Side-chain replacements in a nanobody against the probable cyclase otaY

The target is the probable cyclase otaY from Aspergillus carbonarius.

Target sequence: MTTPTPTTLKHHATTILTTLVNDRQTAAIEHLLHPTITLKHNDLPAMSKSELIAFWPEVLAQSPHFRVQIRDVIAEGNKVWVYSRVEGRLGEGVMDDFHMMVFDEEGLVVRSTGVQRVVEGEM

Starting nanobody, numbered sequentially along the chain: QLQLVESGGGLVQAGGSMRLSCAASRNIFAYLVGWHRQAPGKQRELVAKIFLSSTEYADSVKGRFTISRDNTKNTVYLQMNSLKVEDTAVYYCAAGILFADTSYWGQGTQVTVSS

Modelled complex:
Amino acid sequence: MTTPTPTTLKHHATTILTTLVNDRQTAAIEHLLHPTITLKHNDLPAMSKSELIAFWPEVLAQSPHFRVQIRDVIAEGNKVWVYSRVEGRLGEGVMDDFHMMVFDEEGLVVRSTGVQRVVEGEM
Amino acid sequence: QLQLVESGGGLVQAGGSMRLSCAASRNIFAYLVGWHRQAPGKQRELVAKIFLSSTEYADSVKGRFTISRDNTKNTVYLQMNSLKVEDTAVYYCAAGILFADTSYWGQGTQVTVSS
């Protein structure tokens, strides 16, 4: 069993986001999520893996133009921070999105925390 | 735009039960939905909230109130048992918090508990 490198963890983190948003699915990345994962997004209560899978289709149904563009990714130890630009989530405009993901020694995400803020229209 | 309409309020004797309904104009499965109440001269306070399988209650109503939902009807309920005069308030349904700056509120329904 090979210990994940920072490059591998960065790839896992960005692949999770682009699969969820751009590819509009959970199936291709479910194996990267630890069974006991907790996912926290803004002020919402933390959700489980099974709750994410049930939750995500409803987010997508209300977000036909939802897209993410990865802007920057930094890894330190078993943590990855991803900065991205997001548009069209729940019909909203452009947002800056920040996710921090914590990985176990097998490269599975055990915790994910995400926050967003609306981008002012000067850009 | 999400619209919320509360119903089920009215007059009830202390010790009685009442069920409030919050009907949404569209699917609210992906929302944090809560019941708040405001008594005359008091600040509005959270009573109960539901997100996916998670529920949370104010200490003053634990064991007496139950929040639930029926996603096929886009409706969230508040079952209120063992009502006290102190539960008298206007009850509001609210949904949102996926983006911290956005919340939707209903018009409210009056609950009056007489002794």
């Amino acid at each position: 069993m090979t210990t994940p490198t920072p490059t591998t963890l960065k790839h896992h983190a960005t692949t999770i986001l682009t699969t969820l948003v751009n590819d509009r699915q959970t199936a291709a990345i479910e194996h990267l999520l630890h069974p006991t994962i907790t996912l926290k997004h803004n002020d919402l209560p933390a959700m489980s893996k099974s709750e994410l899978i049930a939750f995500w289709p409803e987010v997508l149904a209300q977000s036909p133009h939802f897209r993410v563009q990865i802007r920057d990714v930094i890894a330190e130890g078993n943590k990855v921070w991803v900065y991205s630009r997001v548009e069209g989530r729940l019909g909203e405009g452009v947002m800056d999105d920040f996710h921090m993901m914590v990985f176990d020694e097998e490269g599975l995400v055990v915790r994910s925390t995400g926050v967003q803020r609306v981008v002012e229209g000067e850009m | 735009q999400l619209q919320l309409v509360e119903s089920g309020g009215g007059l009830v004797q202390a010790g009685g039960s009442m069920r409030l309904s919050c009907a949404a104009s569209r699917n609210i499965f992906a929302y944090l939905v809560g019941w708040h109440r405001q008594a005359p001269g008091k600040q509005r306070e959270l009573v109960a909230k539901i997100f996916l399988s998670s529920t949370e209650y104010a200490d003053s109503v634990k064991g007496r109130f139950t929040i639930s939902r029926d996603n096929t009807k886009n409706t969230v309920y508040l079952q209120m048992n063992s009502l006290k005069v102190e539960d008298t308030a206007v009850y509001y349904c609210a949904a949102g918090i996926l983006f911290a700056d956005t919340s939707y509120w209903g018009q409210g329904t009056q609950v009056t508990v007489s002794s």

All structures and binding outcomes here are computed predictions, untested by experiment.

The first trial makes R26Q, F29T and A30F in the binder's CDR1. The starting design has no reliable placement on the target, so the old residues have no assignable contacts. Predicted affinity worsens, and the start remains the baseline. The variant cannot be placed either, leaving the loss unexplained.

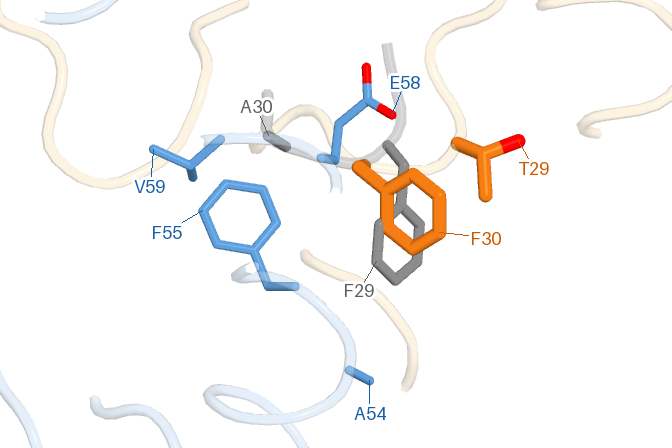
A30F and F29T near target Ala54, Phe55, Glu58 and Val59, with old side chains in gray, new ones in orange and target residues in blue. The close-ups each come from a single predicted structure, whose polar contacts are dashed; a bond that most other predictions lack is treated as absent in the text.

The second trial combines F29H and A30H in CDR1 with T102K in CDR3, again with no known contacts to start from. The variant is expected to bind about as before, and it is not kept. Its position stays uncertain, so little can be inferred about these sites.

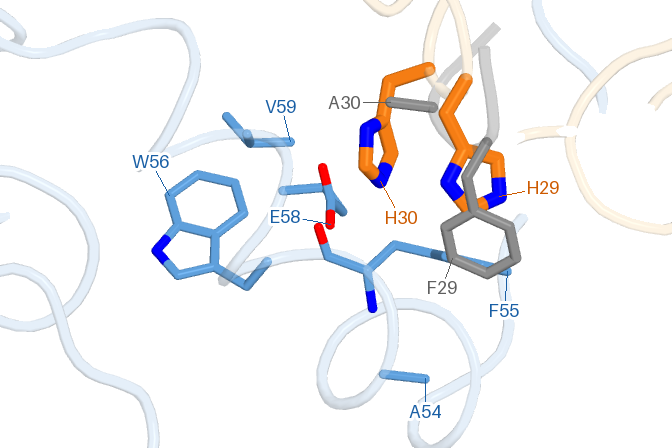
A30H and F29H near target Ala54, Phe55, Trp56, Glu58 and Val59.

The third trial changes each loop of the still unplaced binder: F29I in CDR1, F51W in CDR2 and L98F in CDR3. Introducing them increases predicted affinity, and the variant becomes the baseline. A defined interface emerges, with Ile29 against target Glu58, Trp51 on target Leu44, Pro45 and Met47, and Phe98 on target Leu44, Phe55 and Arg89. The larger aromatics plausibly anchor the binder on this mostly hydrophobic patch, though no single replacement can be credited.

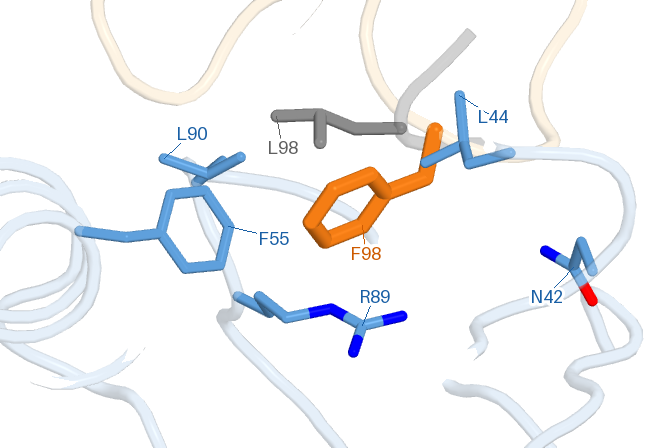
L98F among target Asn42, Leu44, Phe55, Arg89 and Leu90.

The fourth trial makes L32E in CDR1, where the leucine rests on target Leu44. Against the baseline, the variant ranks slightly higher for predicted binding and is carried forward. Glu32 still touches that leucine, and binder Phe99 gains contact with target Leu90. Glutamate's methylene groups may preserve the packing while its charged tip faces solvent.

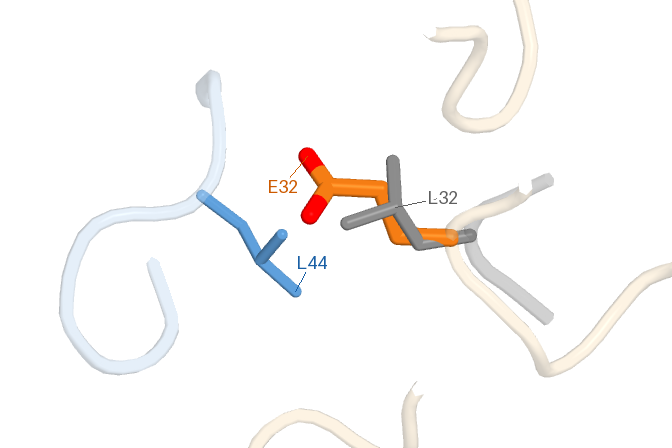
L32E beside target Leu44.

The fifth trial pairs W51F in CDR2 with F99L in CDR3. Trp51 lies on target Leu44, Pro45 and Phe55 and hydrogen-bonds to the Pro45 backbone, while Phe99 touches target Arg89, Leu90, Glu92, Met95 and Gln116. The computed comparison comes out slightly worse, and the baseline stands. Phe51 keeps target Leu44 and Pro45 but loses Phe55 and the hydrogen bond. Leu99 meets target His41, Arg89 and Gln116, and its backbone bonds to Asn42, Arg89 and Gln116. The losses in CDR2 may outweigh these gains, but the pair does not separate the two effects.

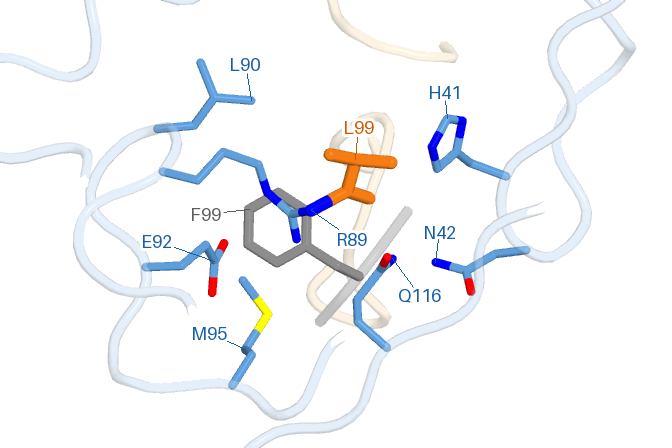
F99L among target His41, Asn42, Arg89, Leu90, Glu92, Met95 and Gln116.

The sixth trial makes I97F and D101E in CDR3. Ile97 touches target Leu90 and Glu92, whereas Asp101 has no consistent partner. Together the replacements slightly tighten modelled binding, and both are kept. Phe97 spans target Val59 and Leu90, Glu101 grazes target Glu92 and Val118, and binder Phe98 gains target Phe55 while losing a backbone bond to Asn42. The new ring may help by bridging hydrophobic residues of a target helix and loop, although its contribution is not isolated.

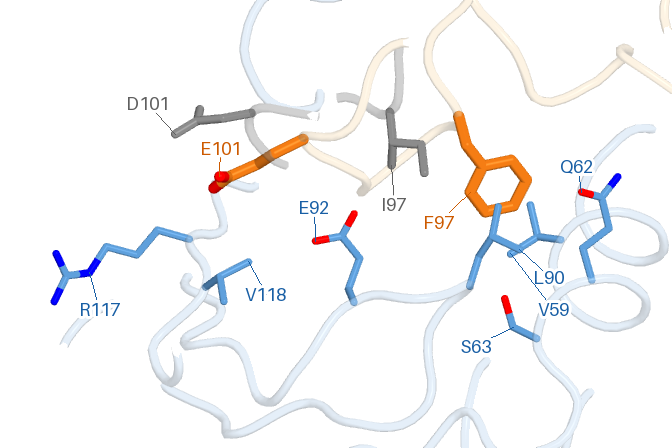
I97F and D101E near target Val59, Gln62, Leu90, Glu92 and Val118.

The seventh trial makes T102Y in CDR3, where threonine only brushes target Glu92. Predicted affinity worsens, so threonine stays. Tyr102 finds no lasting partner and the binder shifts. Despite some new packing, it loses the hydrogen bonds from Tyr31 to target Gln62 and from Trp51 to target Pro45, along with the contact of Phe97 with target Val59. A bulky ring at this edge seems to disturb better contacts elsewhere.

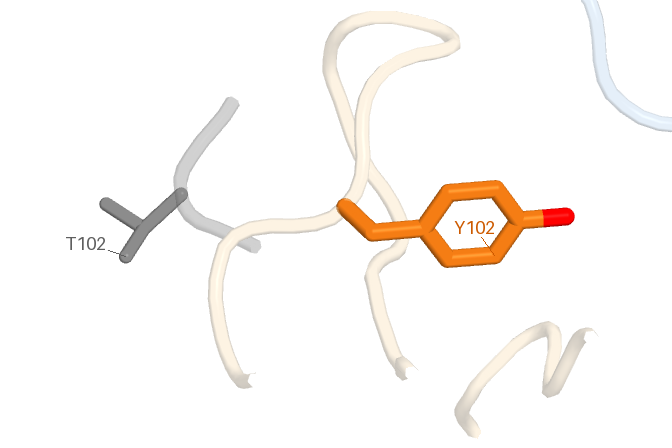
T102Y, with the old binder laid onto the new pose and no target residue close enough to draw.

The eighth trial makes W51F alone, replacing the indole that covers target Leu44, Pro45 and Phe55 and bonds to the Pro45 backbone. The variant is expected to bind less avidly and is set aside. Phe51 touches target Leu44 and Phe55 but not Pro45, and binder Ile29 and Leu52 both lose target Phe55. Phenylalanine is smaller and has no ring NH to donate, which suggests that this site uses both the breadth and the hydrogen bond of tryptophan.

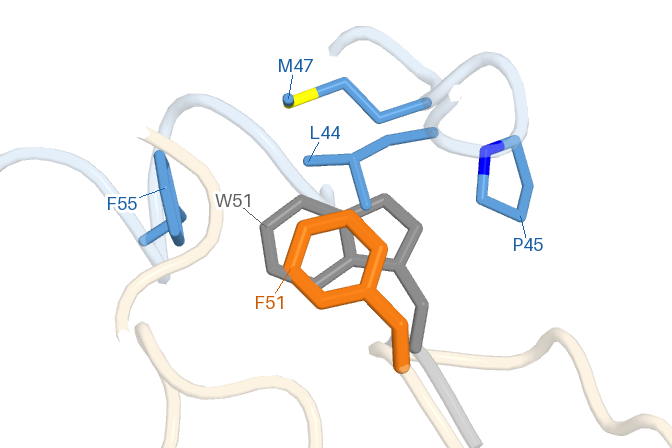
W51F beside target Leu44, Pro45, Met47 and Phe55.

The ninth trial combines W51F with A100S in CDR3. Trp51 starts with the same contacts, and Ala100 has no stable ones. The pair decreases predicted affinity, and neither is adopted. Ser100 hydrogen-bonds to target Glu92, but Phe51 retains only packing against target Pro45. The new bond apparently fails to make up for the missing indole.

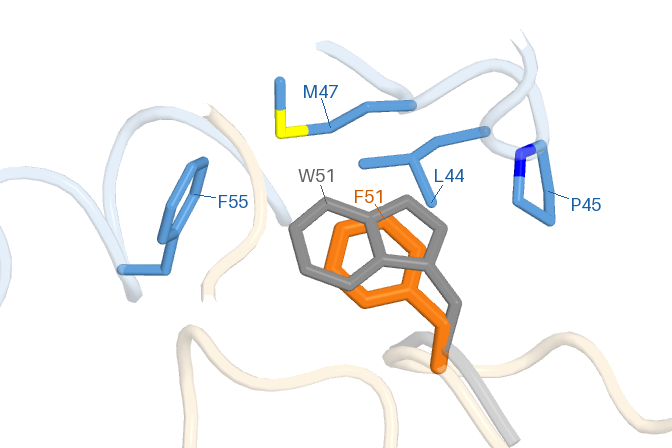
W51F in the double variant, with target Leu44, Pro45, Met47 and Phe55.

The tenth trial makes E32V, L52N and F99A, one in each CDR. Glu32 touches target Leu44; Leu52 lies on target Met47, Glu51 and Phe55; and Phe99 meets target His41, Arg89 and Gln116. The variant ranks below the baseline for predicted binding and is dropped. Val32 keeps its partner, but Asn52 reaches only target Glu51, and Ala99 offers only a backbone bond to target Asn42. Binder Trp51 also loses its hydrogen bond. Reduced hydrophobic packing at positions 52 and 99 is a likely cause, though the effects cannot be separated.

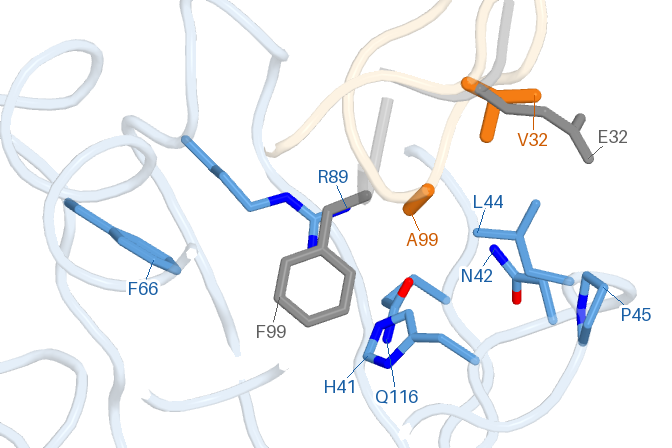
F99A and E32V near target His41, Asn42, Leu44, Pro45, Arg89 and Gln116.

The eleventh trial makes S54F in CDR2 and F98N in CDR3. Ser54 sits against target Pro45, and Phe98 against target His41, Leu44, Met47 and Phe55. Computed binding is far worse, and the baseline is unchanged. The binder can no longer be reliably placed. A small polar amide probably cannot stand in for a ring on that hydrophobic surface, and added bulk at position 54 may also interfere.

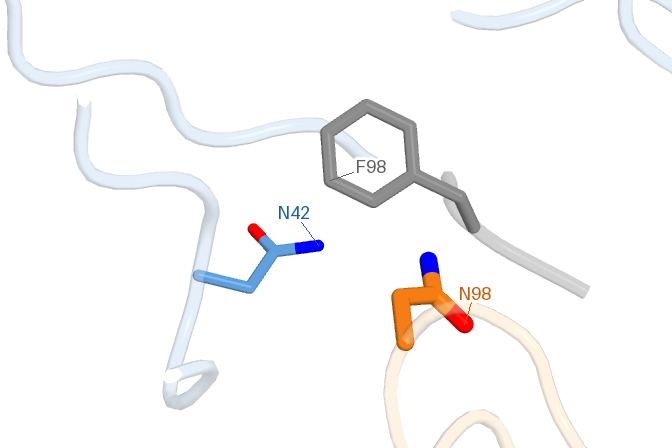
F98N near target Asn42, with the old binder laid onto the new pose.

The twelfth trial makes F99L alone, where the ring contacts target His41, Arg89 and Gln116. The replacement tightens modelled binding and enters the baseline. Leu99 keeps target His41 and Gln116 and gives up Arg89, so the contacts alone do not explain the gain; leucine may simply fit the space more easily. The result also points to W51F as the likelier liability in the fifth trial.

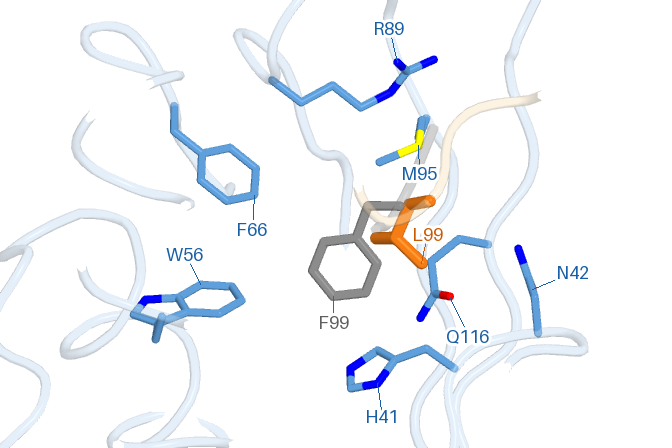
F99L among target His41, Asn42, Trp56, Phe66, Arg89, Met95 and Gln116.

The thirteenth trial makes R26S and A30M in CDR1. Arg26 hydrogen-bonds to target Gln62, and Ala30 rests on target Phe55. Predicted affinity falls sharply, and both are discarded. No dependable binding geometry remains. Serine may be too short to reach the target helix, or methionine may crowd it, and either could account for the loss.

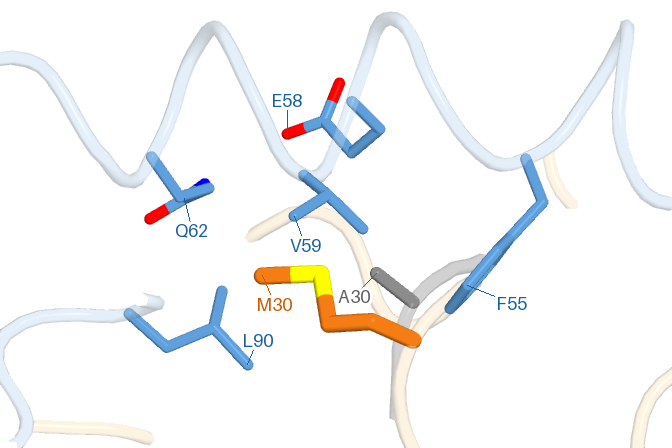
A30M near target Phe55, Glu58, Val59, Gln62 and Leu90.

The fourteenth trial makes A100S and T102E in CDR3. Ala100 makes only faint contact with target Arg89, and Thr102 has no regular partner. The variant is expected to bind more avidly and becomes the baseline. Ser100 lies against target Glu92 and hydrogen-bonds to it, while Glu102 skims target Gly91 and Glu92. Binder Leu99 gains a backbone bond to target Arg89, and binder Glu101 settles on target Val118. The hydroxyl may secure CDR3 against this target loop, a benefit that W51F could have masked in the ninth trial, but neither replacement is tested alone.

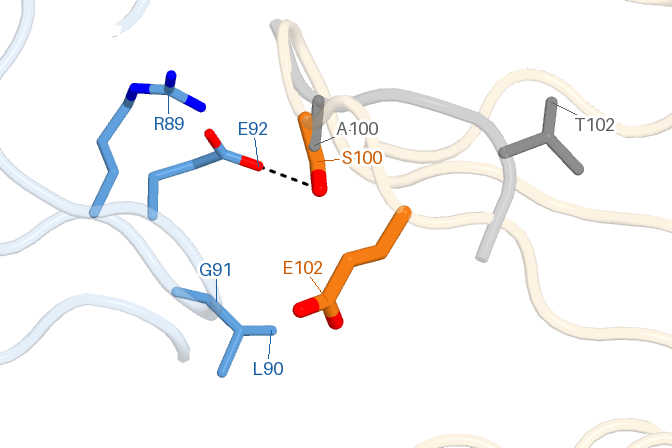
A100S and T102E beside target Arg89, Leu90, Gly91 and Glu92.

The fifteenth trial makes S53H in CDR2 and F98D in CDR3. Ser53 bonds to target Glu51 through both side chain and backbone. Phe98 contacts target His41, Leu44, Phe55 and Val59, with a backbone bond to Arg89. Introducing the pair greatly decreases predicted affinity, and the baseline holds. The binder again lacks a trustworthy placement. Burying a carboxylate among hydrophobic residues is probably costly, and histidine may also disrupt the bonds to target Glu51.

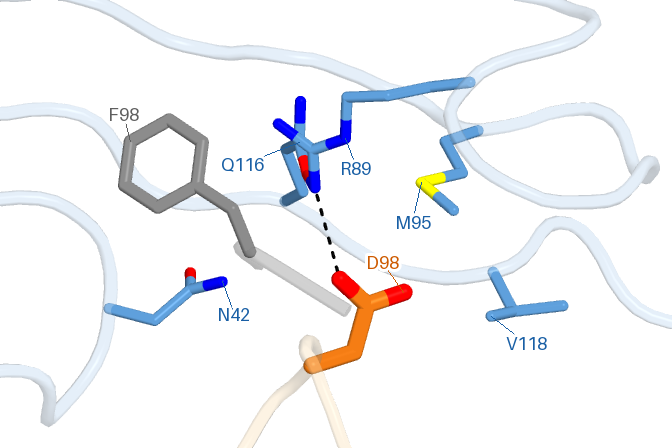
F98D near target Asn42, Arg89, Met95, Gln116 and Val118, with the old binder laid onto the new pose.

The best design is that of the fourteenth trial, carrying F29I, L32E, F51W, I97F, L98F, F99L, A100S, D101E and T102E. Its predicted binding is far better than that of the start, and its interface is modelled with confidence.

Final sequence: QLQLVESGGGLVQAGGSMRLSCAASRNIIAYEVGWHRQAPGKQRELVAKIWLSSTEYADSVKGRFTISRDNTKNTVYLQMNSLKVEDTAVYYCAAGFFLSEESYWGQGTQVTVSS

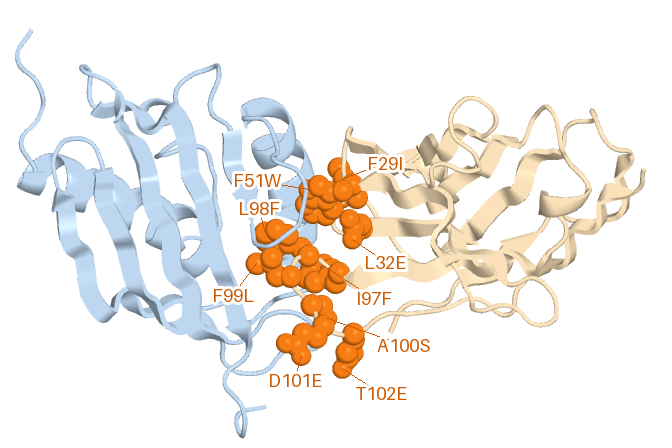
The final complex, with the target in pale blue, the binder in pale orange and side chains that differ from the start as orange spheres.

The predictions favor a binder that covers the hydrophobic surface around target Leu44, Pro45, Met47, Phe55 and Val59. In the binder, that means tryptophan at 51, bonded to the target's Pro45 backbone, phenylalanine at 97 and 98, and aliphatic side chains at 29 and 52. At 99 they prefer leucine to phenylalanine, against target His41 and Gln116. Around this core they favor polar residues: serine at 53 and 100 for target Glu51 and Glu92, Arg26 and Tyr31 beside target Gln62, and, slightly, glutamate at 32.

The predictions disfavor phenylalanine at binder position 51 and tyrosine at 102, each tested alone. Evidence from combined replacements also argues against a small polar or charged residue at 98, reduced hydrophobic bulk at 52 and 99 together, and large hydrophobic side chains at 30.